The starting design is an antibody Fv set against BolA-like protein 3 from Parachela, covering part of its β-sheet and the neighbouring loops.

Target: MICNIPQAYRAYSPSPVMFSAAGEDKLKRILKENFPQATEIEVQDVSGGCGSMYQIYIEAEEFRGKKLVEQQRMVNSVLQAEIKGMHGLTLQTAVPSPLKNKPP

Starting design: VH: QVQLQQSGAEVKKPGESLKISCKGSGYTFTYYWIGWVRQMPGKGLEWMGIIYPYDSDTRYSPSFQGQVTISADKSISTAYMQWSSLKASDTAMYYCARARTFYDSDTGEIVSFVLSIWGQGTMVTVSS VL: DIQMTQSPSTLSASVGDRVTITCRASQSIDNYLAWYQQKPGKAPKLLIYQTSFLKSGVPSRFSGSESGTEFTLTISSLQPDDFATYYCQQSYSGTLTFGQGTKLEIK

Structure prediction before any mutation:
């Protein structure tokens, strides 16, 4: 697999973190820290491992009762610094299945 | 790690009853719907139904309504599929799967689901 | 009831080919379309949900798209590991229907 990020962008980037497979793990950690009641977090690099485009799925109790736009704003706020280094981000937020009585 | 472990292969005669199981581990079992899928030999996938183990809210495919019973025991993190009287046409592979569900933000109703994590399958053979 | 029609039923291709599998819904299903891969003797594996979102761990050579009620799975450069049967699945309004499947075979 060959990363298709143009040489000029790569050569002049000051960032020590290129979004690769390790970039997926970093984003997951940030999301889990800021959404401790998240029940699922999936981060996928869709730029062939170059870290320039991501898809994120996050399912979190913190989203319950919030409209979709607000859920997405919450995630964008948490990832503000990381988003600056991306060419594309697609985000799906979700609320966990309803809990009629919370488990012990 | 999240796993669904299904019960072992079954060889049965027509008219016999059967209950097969799907045990979830590595996650909170009551947080997720469990779906069941049939695959007859050499055929495609057929969704049979889905259950929410927390309260046993159960929804059947119209094709399977009244043909099988789907149930769950949340105290042992296990879902079940049950036949009261097997037919030769029940010969198939049966999969359980943990669903990812999408809810309408206003009504709270399910608008979509996908089968994200699958058990290994239980082969059921019904023959004379 | 919503019918999902896959084409082709069987597809022969070589490693390195770009392949496309199509699934057509009998009515609008919004973007609630998923793709699954199944290898012989194995359980199906979710590849793509909501038309174009890759499940975690799925290689980015897989992609999904739509035009109206027609949905497409694309493999940009076929690898040996990709020879399998592929199923589309809709779940609009809480019901779930699979397509008939497309068997992707080595040429």
């Amino acid at each position: 697999m060959i990363c298709n990020i143009p040489q000029a962008y790569r050569a002049y980037s000051p960032s020590p973190v290129m979004f690769s497979a390790a970039g997926e793990d970093k984003l997951k950690r940030i999301l889990k820290e800021n959404f401790p009641q998240a029940t699922e977090i999936e981060v996928q690099d869709v730029s062939g491992g170059c870290g320039s485009m991501y898809q994120i799925y996050i399912e979190a109790e913190e989203f319950r009762g919030k409209k979709l736009v607000e859920q997405q704003r919450m995630v964008n706020s948490v990832l503000q610094a990381e988003i600056k280094g991306m060419h594309g981000l697609t985000l799906q937020t979700a609320v966990p299945s309803p809990l009629k009585n919370k488990p012990p | 790690q999240v796993q669904l472990q299904q019960s072992g292969a079954e060889v049965k005669k027509p008219g016999e009853s059967l209950k097969i199981s799907c045990k979830g581990s590595g996650y909170t079992f009551t947080y997720y719907w469990i779906g069941w899928v049939r695959q007859m030999p050499g055929k495609g996938l057929e969704w049979m139904g889905i259950i929410y183990p927390y309260d046993s809210d159960t929804r059947y495919s119209p094709s399977f309504q009244g043909q099988v019973t789907i149930s769950a025991d949340k105290s042992i993190s296990t879902a079940y599929m049950q036949w009261s009287s097997l037919k030769a046409s029940d010969t198939a592979m049966y999969y359980c799967a943990r669903a990812r569900t999408f809810y309408d933000s206003d009504t709270g109703e399910i608008v979509s689901f996908v089968l994200s994590i699958w058990g290994q399958g239980t082969m059921v053979t019904v023959s004379s | 009831d919503i019918q999902m029609t896959q084409s082709p039923s069987t597809l022969s291709a070589s490693v390195g080919d770009r392949v496309t599998i199509t699934c057509r819904a009998s009515q609008s299903i919004d973007n609630y379309l998923a793709w699954y891969q199944q290898k012989p003797g194995k359980a199906p594996k979710l590849l793509i949900y909501q038309t174009s979102f890759l499940k975690s761990g799925v290689p980015s050579r897989f992609s999904g798209s739509e035009s109206g009620t027609e949905f497409t799975l694309t493999i940009s450069s076929l690898q040996p590991d990709d020879f399998a049967t592929y199923y589309c699945q809709q779940s609009y309004s809480g019901t779930l229907t699979f397509g008939q499947g497309t068997k992707l075979e080595i040429k």

Binder residues carry H: (heavy) or L: (light) and are numbered sequentially along each chain; target residues have no prefix. All structures and outcomes here are computed, so real binding may differ.

The binder's CDR-L2 and adjoining framework lie along the target's strands, around Q44 and Q55. CDR-H3 forms salt bridges with E40, E42 and K67, while heavy-chain tyrosines line the loop from S97 to N101. Each candidate is compared with the parent sequence, the best design so far.

## Candidate 1: H:100

The predicted verdict on R to T at position H:100 is greatly reduced binding. The CDR-H3 arginine pairs with E40 and E42 and rests against Y57. Threonine has neither its charge nor its reach, which may be why the variant has no reliable placement on the target.

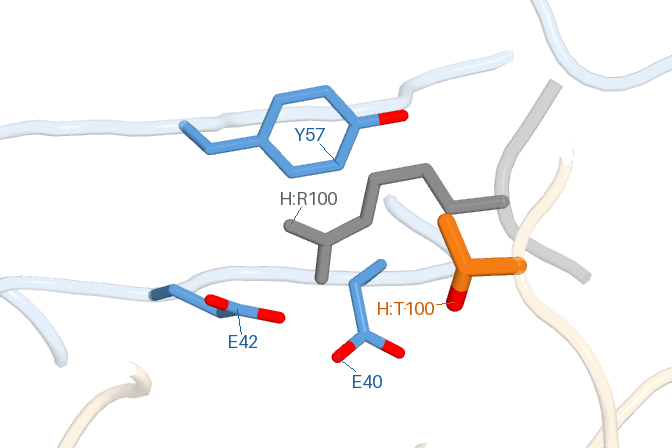
R to T at position H:100, with the old side chain gray, the new one orange, and target E40, E42 and Y57 blue. Only one of the repeated predictions is pictured each time, with dashes for its possible hydrogen bonds; some don't hold up in repeat predictions, and the text doesn't count them.

## Candidate 2: H:98

Next to the parent sequence, the variant with R to H at position H:98 is predicted to bind worse. Arginine forms a salt bridge with E40, whereas histidine makes no lasting contact, probably because it is shorter and mostly uncharged.

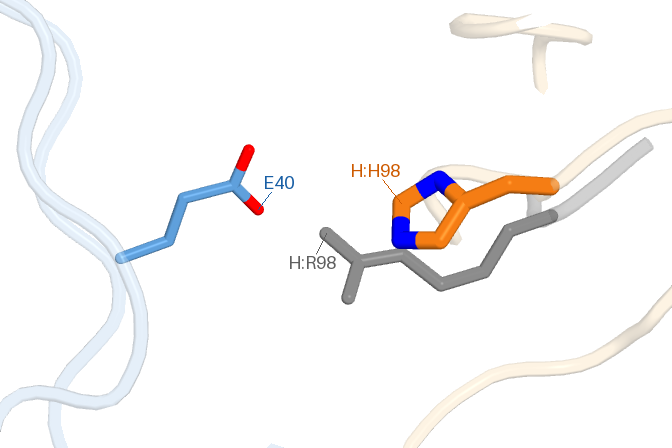
R to H at position H:98, with target E40.

## Candidate 3: H:54 and H:100

Should the binder carry Y to H at position H:54 and R to F at position H:100, its affinity is expected to fall sharply. The tyrosine lies against L99, K100 and N101, and phenylalanine cannot reproduce the arginine's salt bridges. No dependable pose emerges, and neither mutation is isolated.

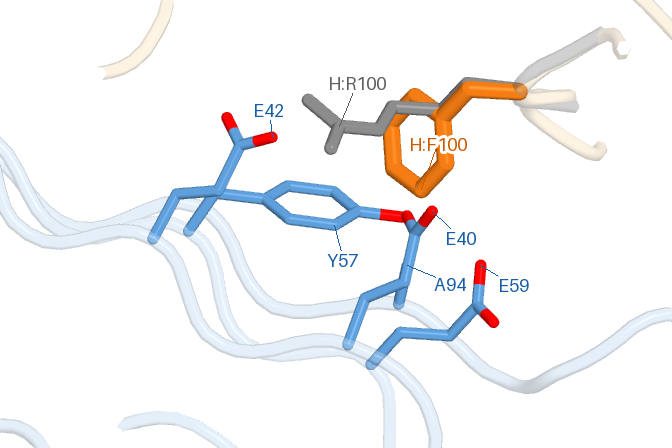
R to F at position H:100, overlaid on the parent's pose, with target E40, E42 and Y57.

## Candidate 4: L:49

For Y to F at position L:49, the computed verdict is reduced binding. Either ring at this framework position sits against Y57, so the local contact does not explain the result. Farther off, H:Y52 loses its hydrogen bond and packing with P98, suggesting that removing the hydroxyl shifts the fit.

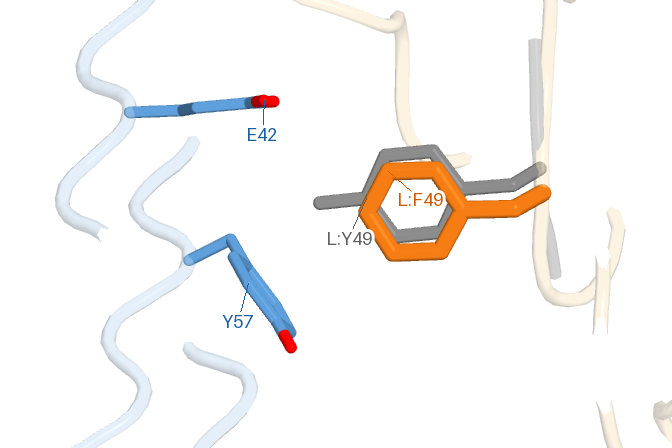
Y to F at position L:49, with target E42 and Y57.

## Candidate 5: H:31 and H:100

Compared with the parent sequence, a variant with Y to I at position H:31 and R to Y at position H:100 is modelled to bind far worse. H:Y31 touches T39 and L99 in the parent, but the variant's pose is uncertain. Losing the charge beside E40 and E42 is a plausible cause, though the isoleucine may contribute.

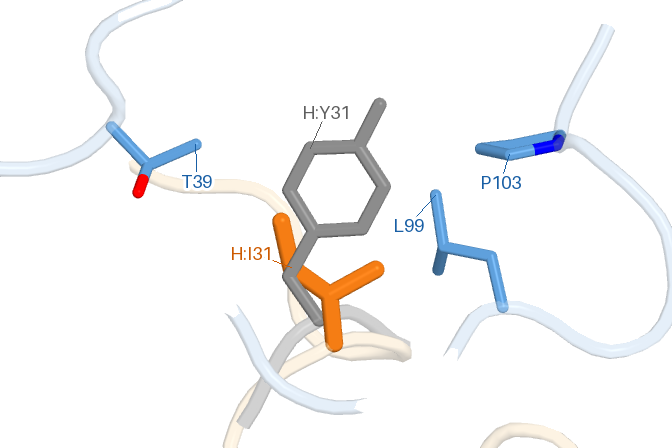
Y to I at position H:31, overlaid on the parent's pose, with target T39, L99 and P103.

## Candidate 6: H:31 and H:103

With Y to F at position H:31 and Y to R at position H:103, predicted affinity drops steeply. Phenylalanine keeps a ring at H:31, while arginine replaces one that hydrogen-bonds to S97 and leans on S97 and P98. The latter is the larger chemical change, but with no trustworthy pose, blame stays unassigned.

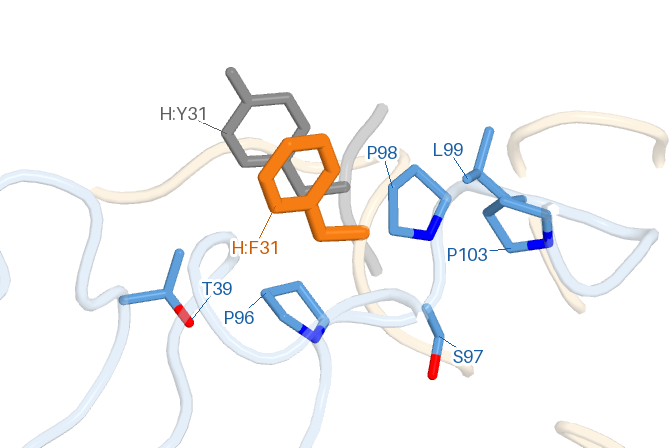
Y to F at position H:31, with target T39, S97 and L99.

## Candidate 7: H:32 and L:56

The predicted verdict on Y to S at position H:32 with S to G at position L:56 is improved binding. H:Y32 only grazes T39, E40, E59 and S97, and its replacement makes no persistent contact. At L:56, packing against E42 gives way to a backbone hydrogen bond with it, perhaps helped by glycine's flexibility.

Elsewhere, H:F102 gains contact with A94, and H:Y31 loses its backbone hydrogen bond to S97. Neither mutation can be credited alone, and both enter the parent sequence.

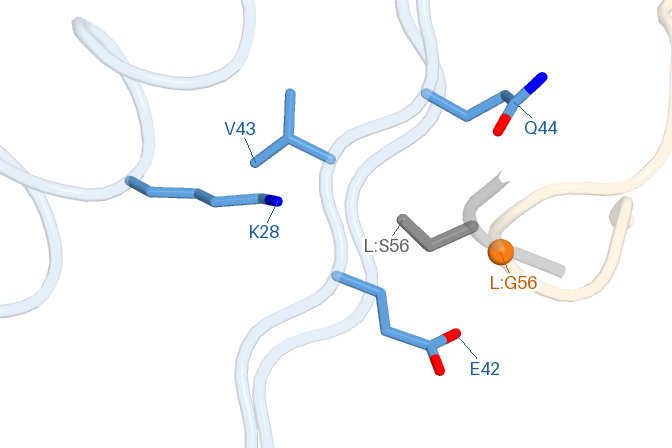
S to G at position L:56, with target E42, V43 and Q44.

## Candidate 8: H:52 and L:53

Against the new parent sequence, the variant with Y to L at position H:52 and F to W at position L:53 is expected to bind far worse. Leucine still touches P98 but cannot supply the tyrosine's hydrogen bond to its backbone, and contact with S97 goes. The bulkier tryptophan keeps Q55, T90, L91 and Q92 but loses I56. Either change could be responsible.

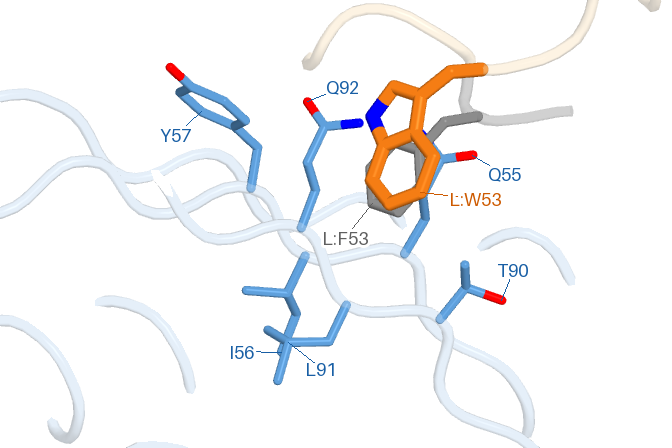
F to W at position L:53, with target Q55, I56, T90, L91 and Q92.

## Candidate 9: L:49 and L:53

Should the binder carry Y to D at position L:49 and F to Y at position L:53, its modelled affinity falls a long way. Aspartate trades packing against Y57 for a hydrogen bond to Q92. The new tyrosine bonds to the Y57 backbone but leaves L91, and H:F102 parts from Q92. The added polar contacts apparently cannot make up for the losses.

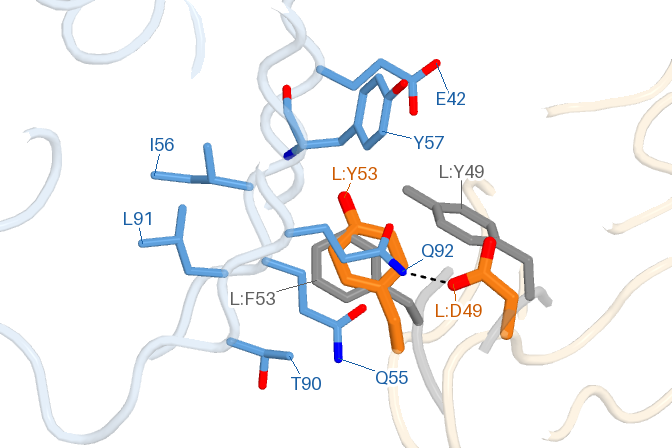
Y to D at position L:49 and F to Y at position L:53, with target Y57, L91 and Q92.

## Candidate 10: H:98

The computed verdict on R to Y at position H:98 is much weaker binding. The arginine only brushes E40 in this parent, yet the variant cannot be placed with confidence. So faint a contact hardly explains the loss, though nearby positive charge may matter, as histidine also suggests.

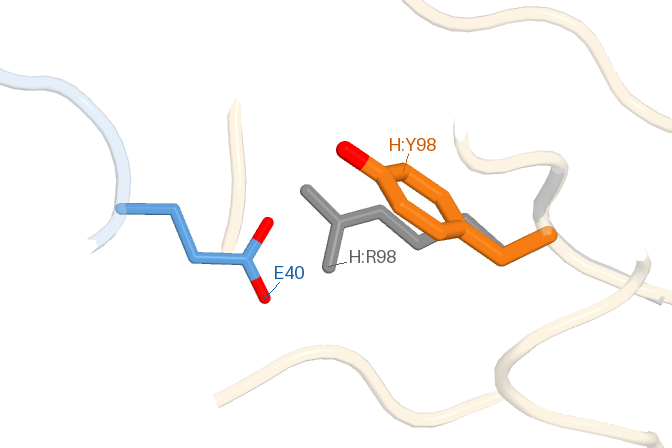
R to Y at position H:98, overlaid on the parent's pose, with target E40.

## Candidate 11: H:103 and L:52

Next to the parent sequence, the variant with Y to S at position H:103 and S to H at position L:52 is predicted to bind much worse. The small serine gives up the tyrosine's hold on S97 and P98. At L:52, a backbone hydrogen bond to Q55 becomes a glancing contact. Both chains lose interactions, and their shares cannot be separated.

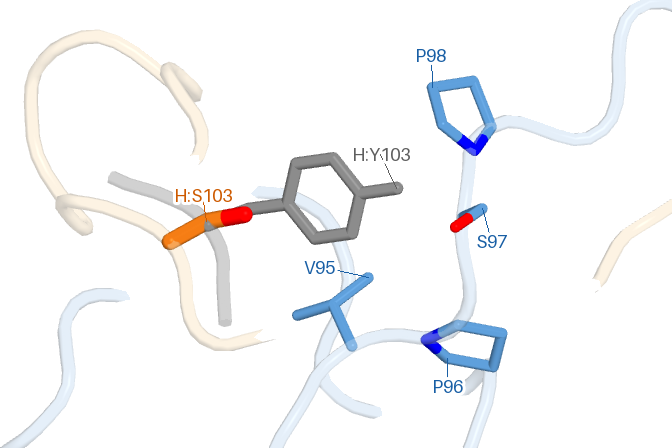
Y to S at position H:103, with target V95 through P98.

## Candidate 12: L:53

If the binder carries F to Y at position L:53 alone, its affinity is expected to fall sharply. The ring loses I56 and L91, while H:F102 and L:Y49 both come away from Y57. An added hydroxyl seems enough to unsettle the aromatic packing on these strands.

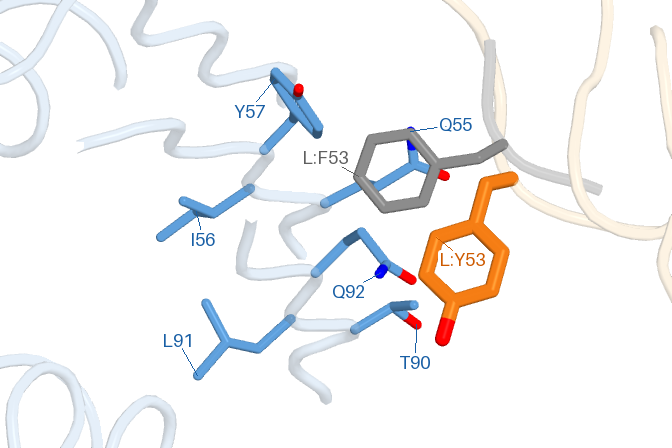
F to Y at position L:53, with target Q55 through Y57 and T90 through Q92.

## Candidate 13: H:105

For S to T at position H:105, the predicted verdict is essentially unchanged binding. Both residues skim K66 and K67, and threonine also grazes Q71, so the extra methyl seems to matter little. The parent sequence keeps serine.

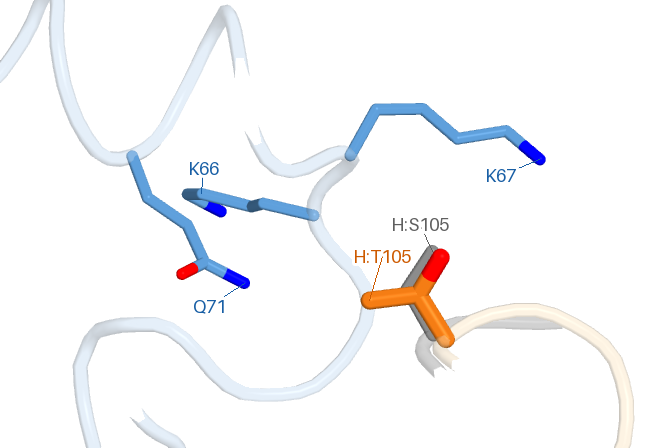
S to T at position H:105, with target K66, K67 and Q71.

## Candidate 14: H:55

Relative to the parent sequence, the variant with D to Q at position H:55 is modelled to bind worse. The aspartate, paired with K100 in the starting design, now just reaches K102; glutamine has no stable contact. Negative charge may suit this lysine-bearing loop even without a firm salt bridge.

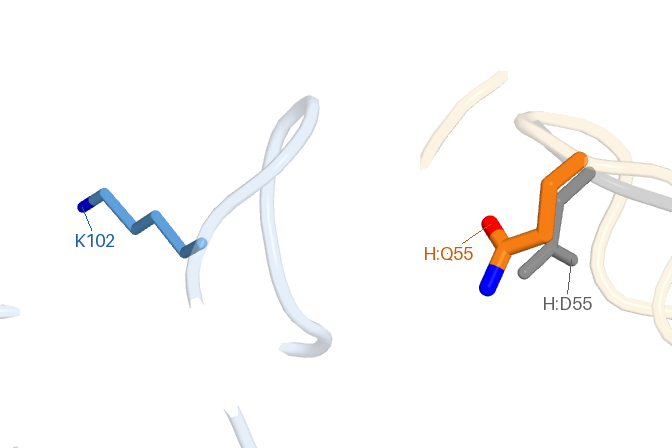
D to Q at position H:55, with target K102.

## Candidate 15: L:50

Should the binder carry Q to S at position L:50, its predicted affinity falls. Serine forms a hydrogen bond to Q92, which glutamine scarcely contacts. That looks like a gain, so the contacts leave this result unexplained.

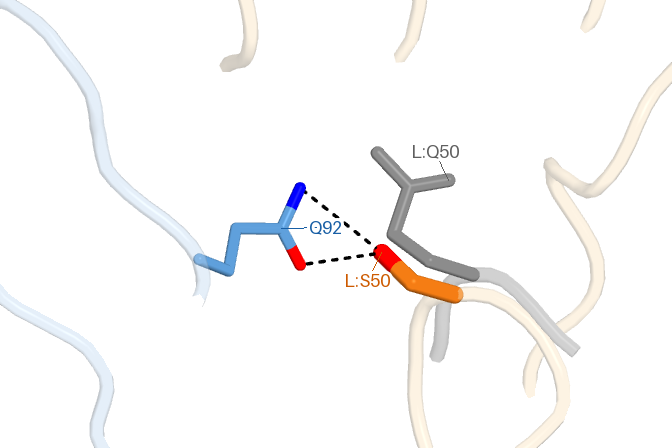
Q to S at position L:50, with target Q92.

## Candidate 16: L:56

The computed verdict on G to V at position L:56 is improved binding. Valine exchanges glycine's backbone hydrogen bond to E42 for packing against E42 and Q44. Its branched side chain plausibly covers their aliphatic stems well enough to outweigh that loss and the loss of the bond from L:S52 to Q55. Valine joins the parent sequence.

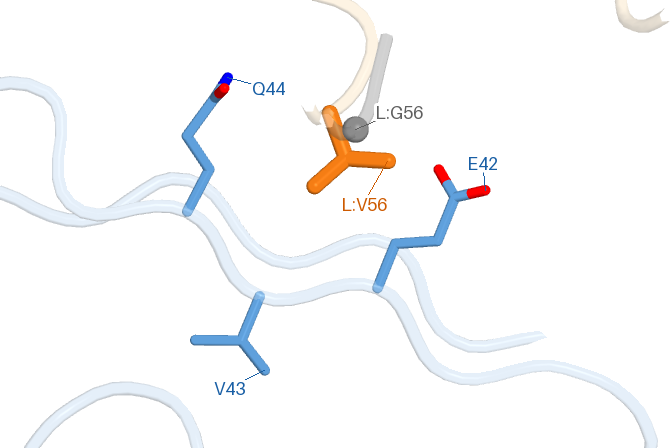
G to V at position L:56, with target E42, V43 and Q44.

## Candidate 17: H:109 and L:95

Beside the updated parent sequence, the variant with E to Y at position H:109 and T to P at position L:95 is predicted to bind far worse. Neither original residue consistently touches the target, and the variant finds no convincing pose. Contacts offer no explanation, though altered CDR-H3 or CDR-L3 shape is possible.

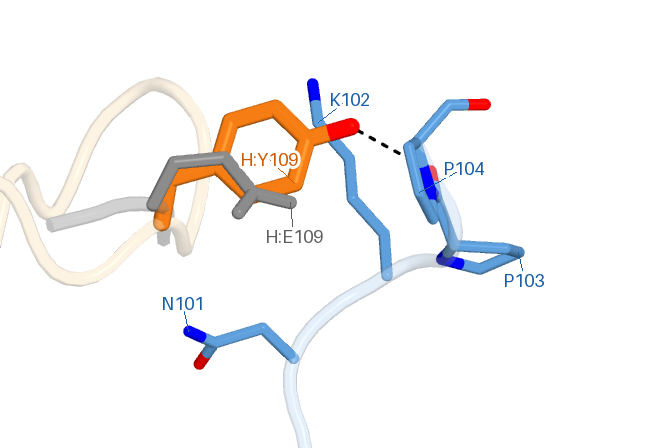
E to Y at position H:109, with target N101 through P104.

## Candidate 18: H:100

With R to D at position H:100, affinity is expected to drop steeply. An acid replaces the arginine that bridges E40 and E42 and lies against Y57, and the pose becomes unreliable. Lost positive charge fits every replacement tried here, and aspartate probably adds repulsion.

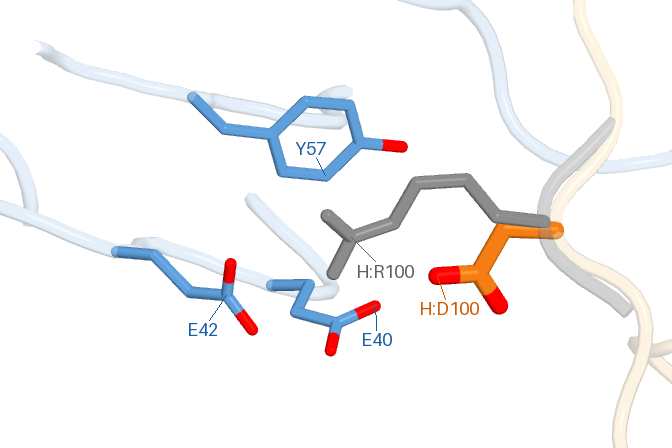
R to D at position H:100, overlaid on the parent's pose, with target E40, E42 and Y57.

## The resulting design

Candidate 16 is the best overall and is predicted to bind far better than the starting design. It carries Y to S at position H:32 and, by way of glycine, S to V at position L:56.

Final design: VH: QVQLQQSGAEVKKPGESLKISCKGSGYTFTYSWIGWVRQMPGKGLEWMGIIYPYDSDTRYSPSFQGQVTISADKSISTAYMQWSSLKASDTAMYYCARARTFYDSDTGEIVSFVLSIWGQGTMVTVSS VL: DIQMTQSPSTLSASVGDRVTITCRASQSIDNYLAWYQQKPGKAPKLLIYQTSFLKVGVPSRFSGSESGTEFTLTISSLQPDDFATYYCQQSYSGTLTFGQGTKLEIK

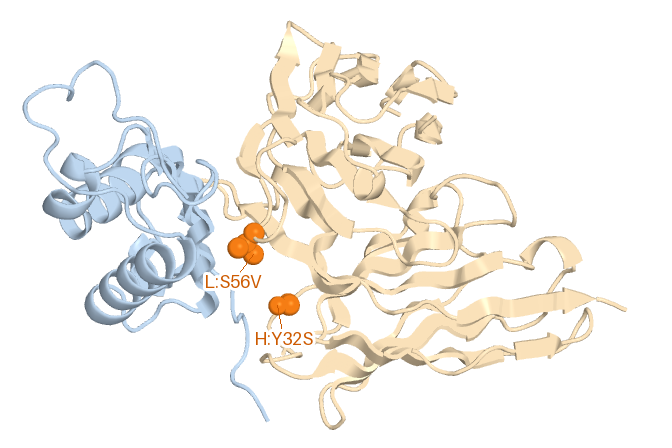
The final complex, with the target pale blue, the binder pale orange and side chains that differ from the start as orange spheres.

## What this target wants

The predictions favor complementary charge, above all arginine at H:100 facing E40 and E42, supported by arginine at H:98 and aspartate at H:55. H:D106 pairs with K67, though it is never varied.

On the strands, they favor phenylalanine at L:53 and tyrosine at L:49, where even swapping one aromatic for the other lowers predicted binding. A compact hydrophobic valine suits L:56, amid backbone hydrogen bonds to Q44 and Q55. Along the loop from S97 to N101, tyrosines at H:52, H:54 and H:103 supply both packing and hydrogen bonds, although these, like the small residue at H:32, are tested only in paired mutations.

The predictions argue against removing the arginines, enlarging L:53, or assuming that a new hydrogen bond will repay lost aromatic packing.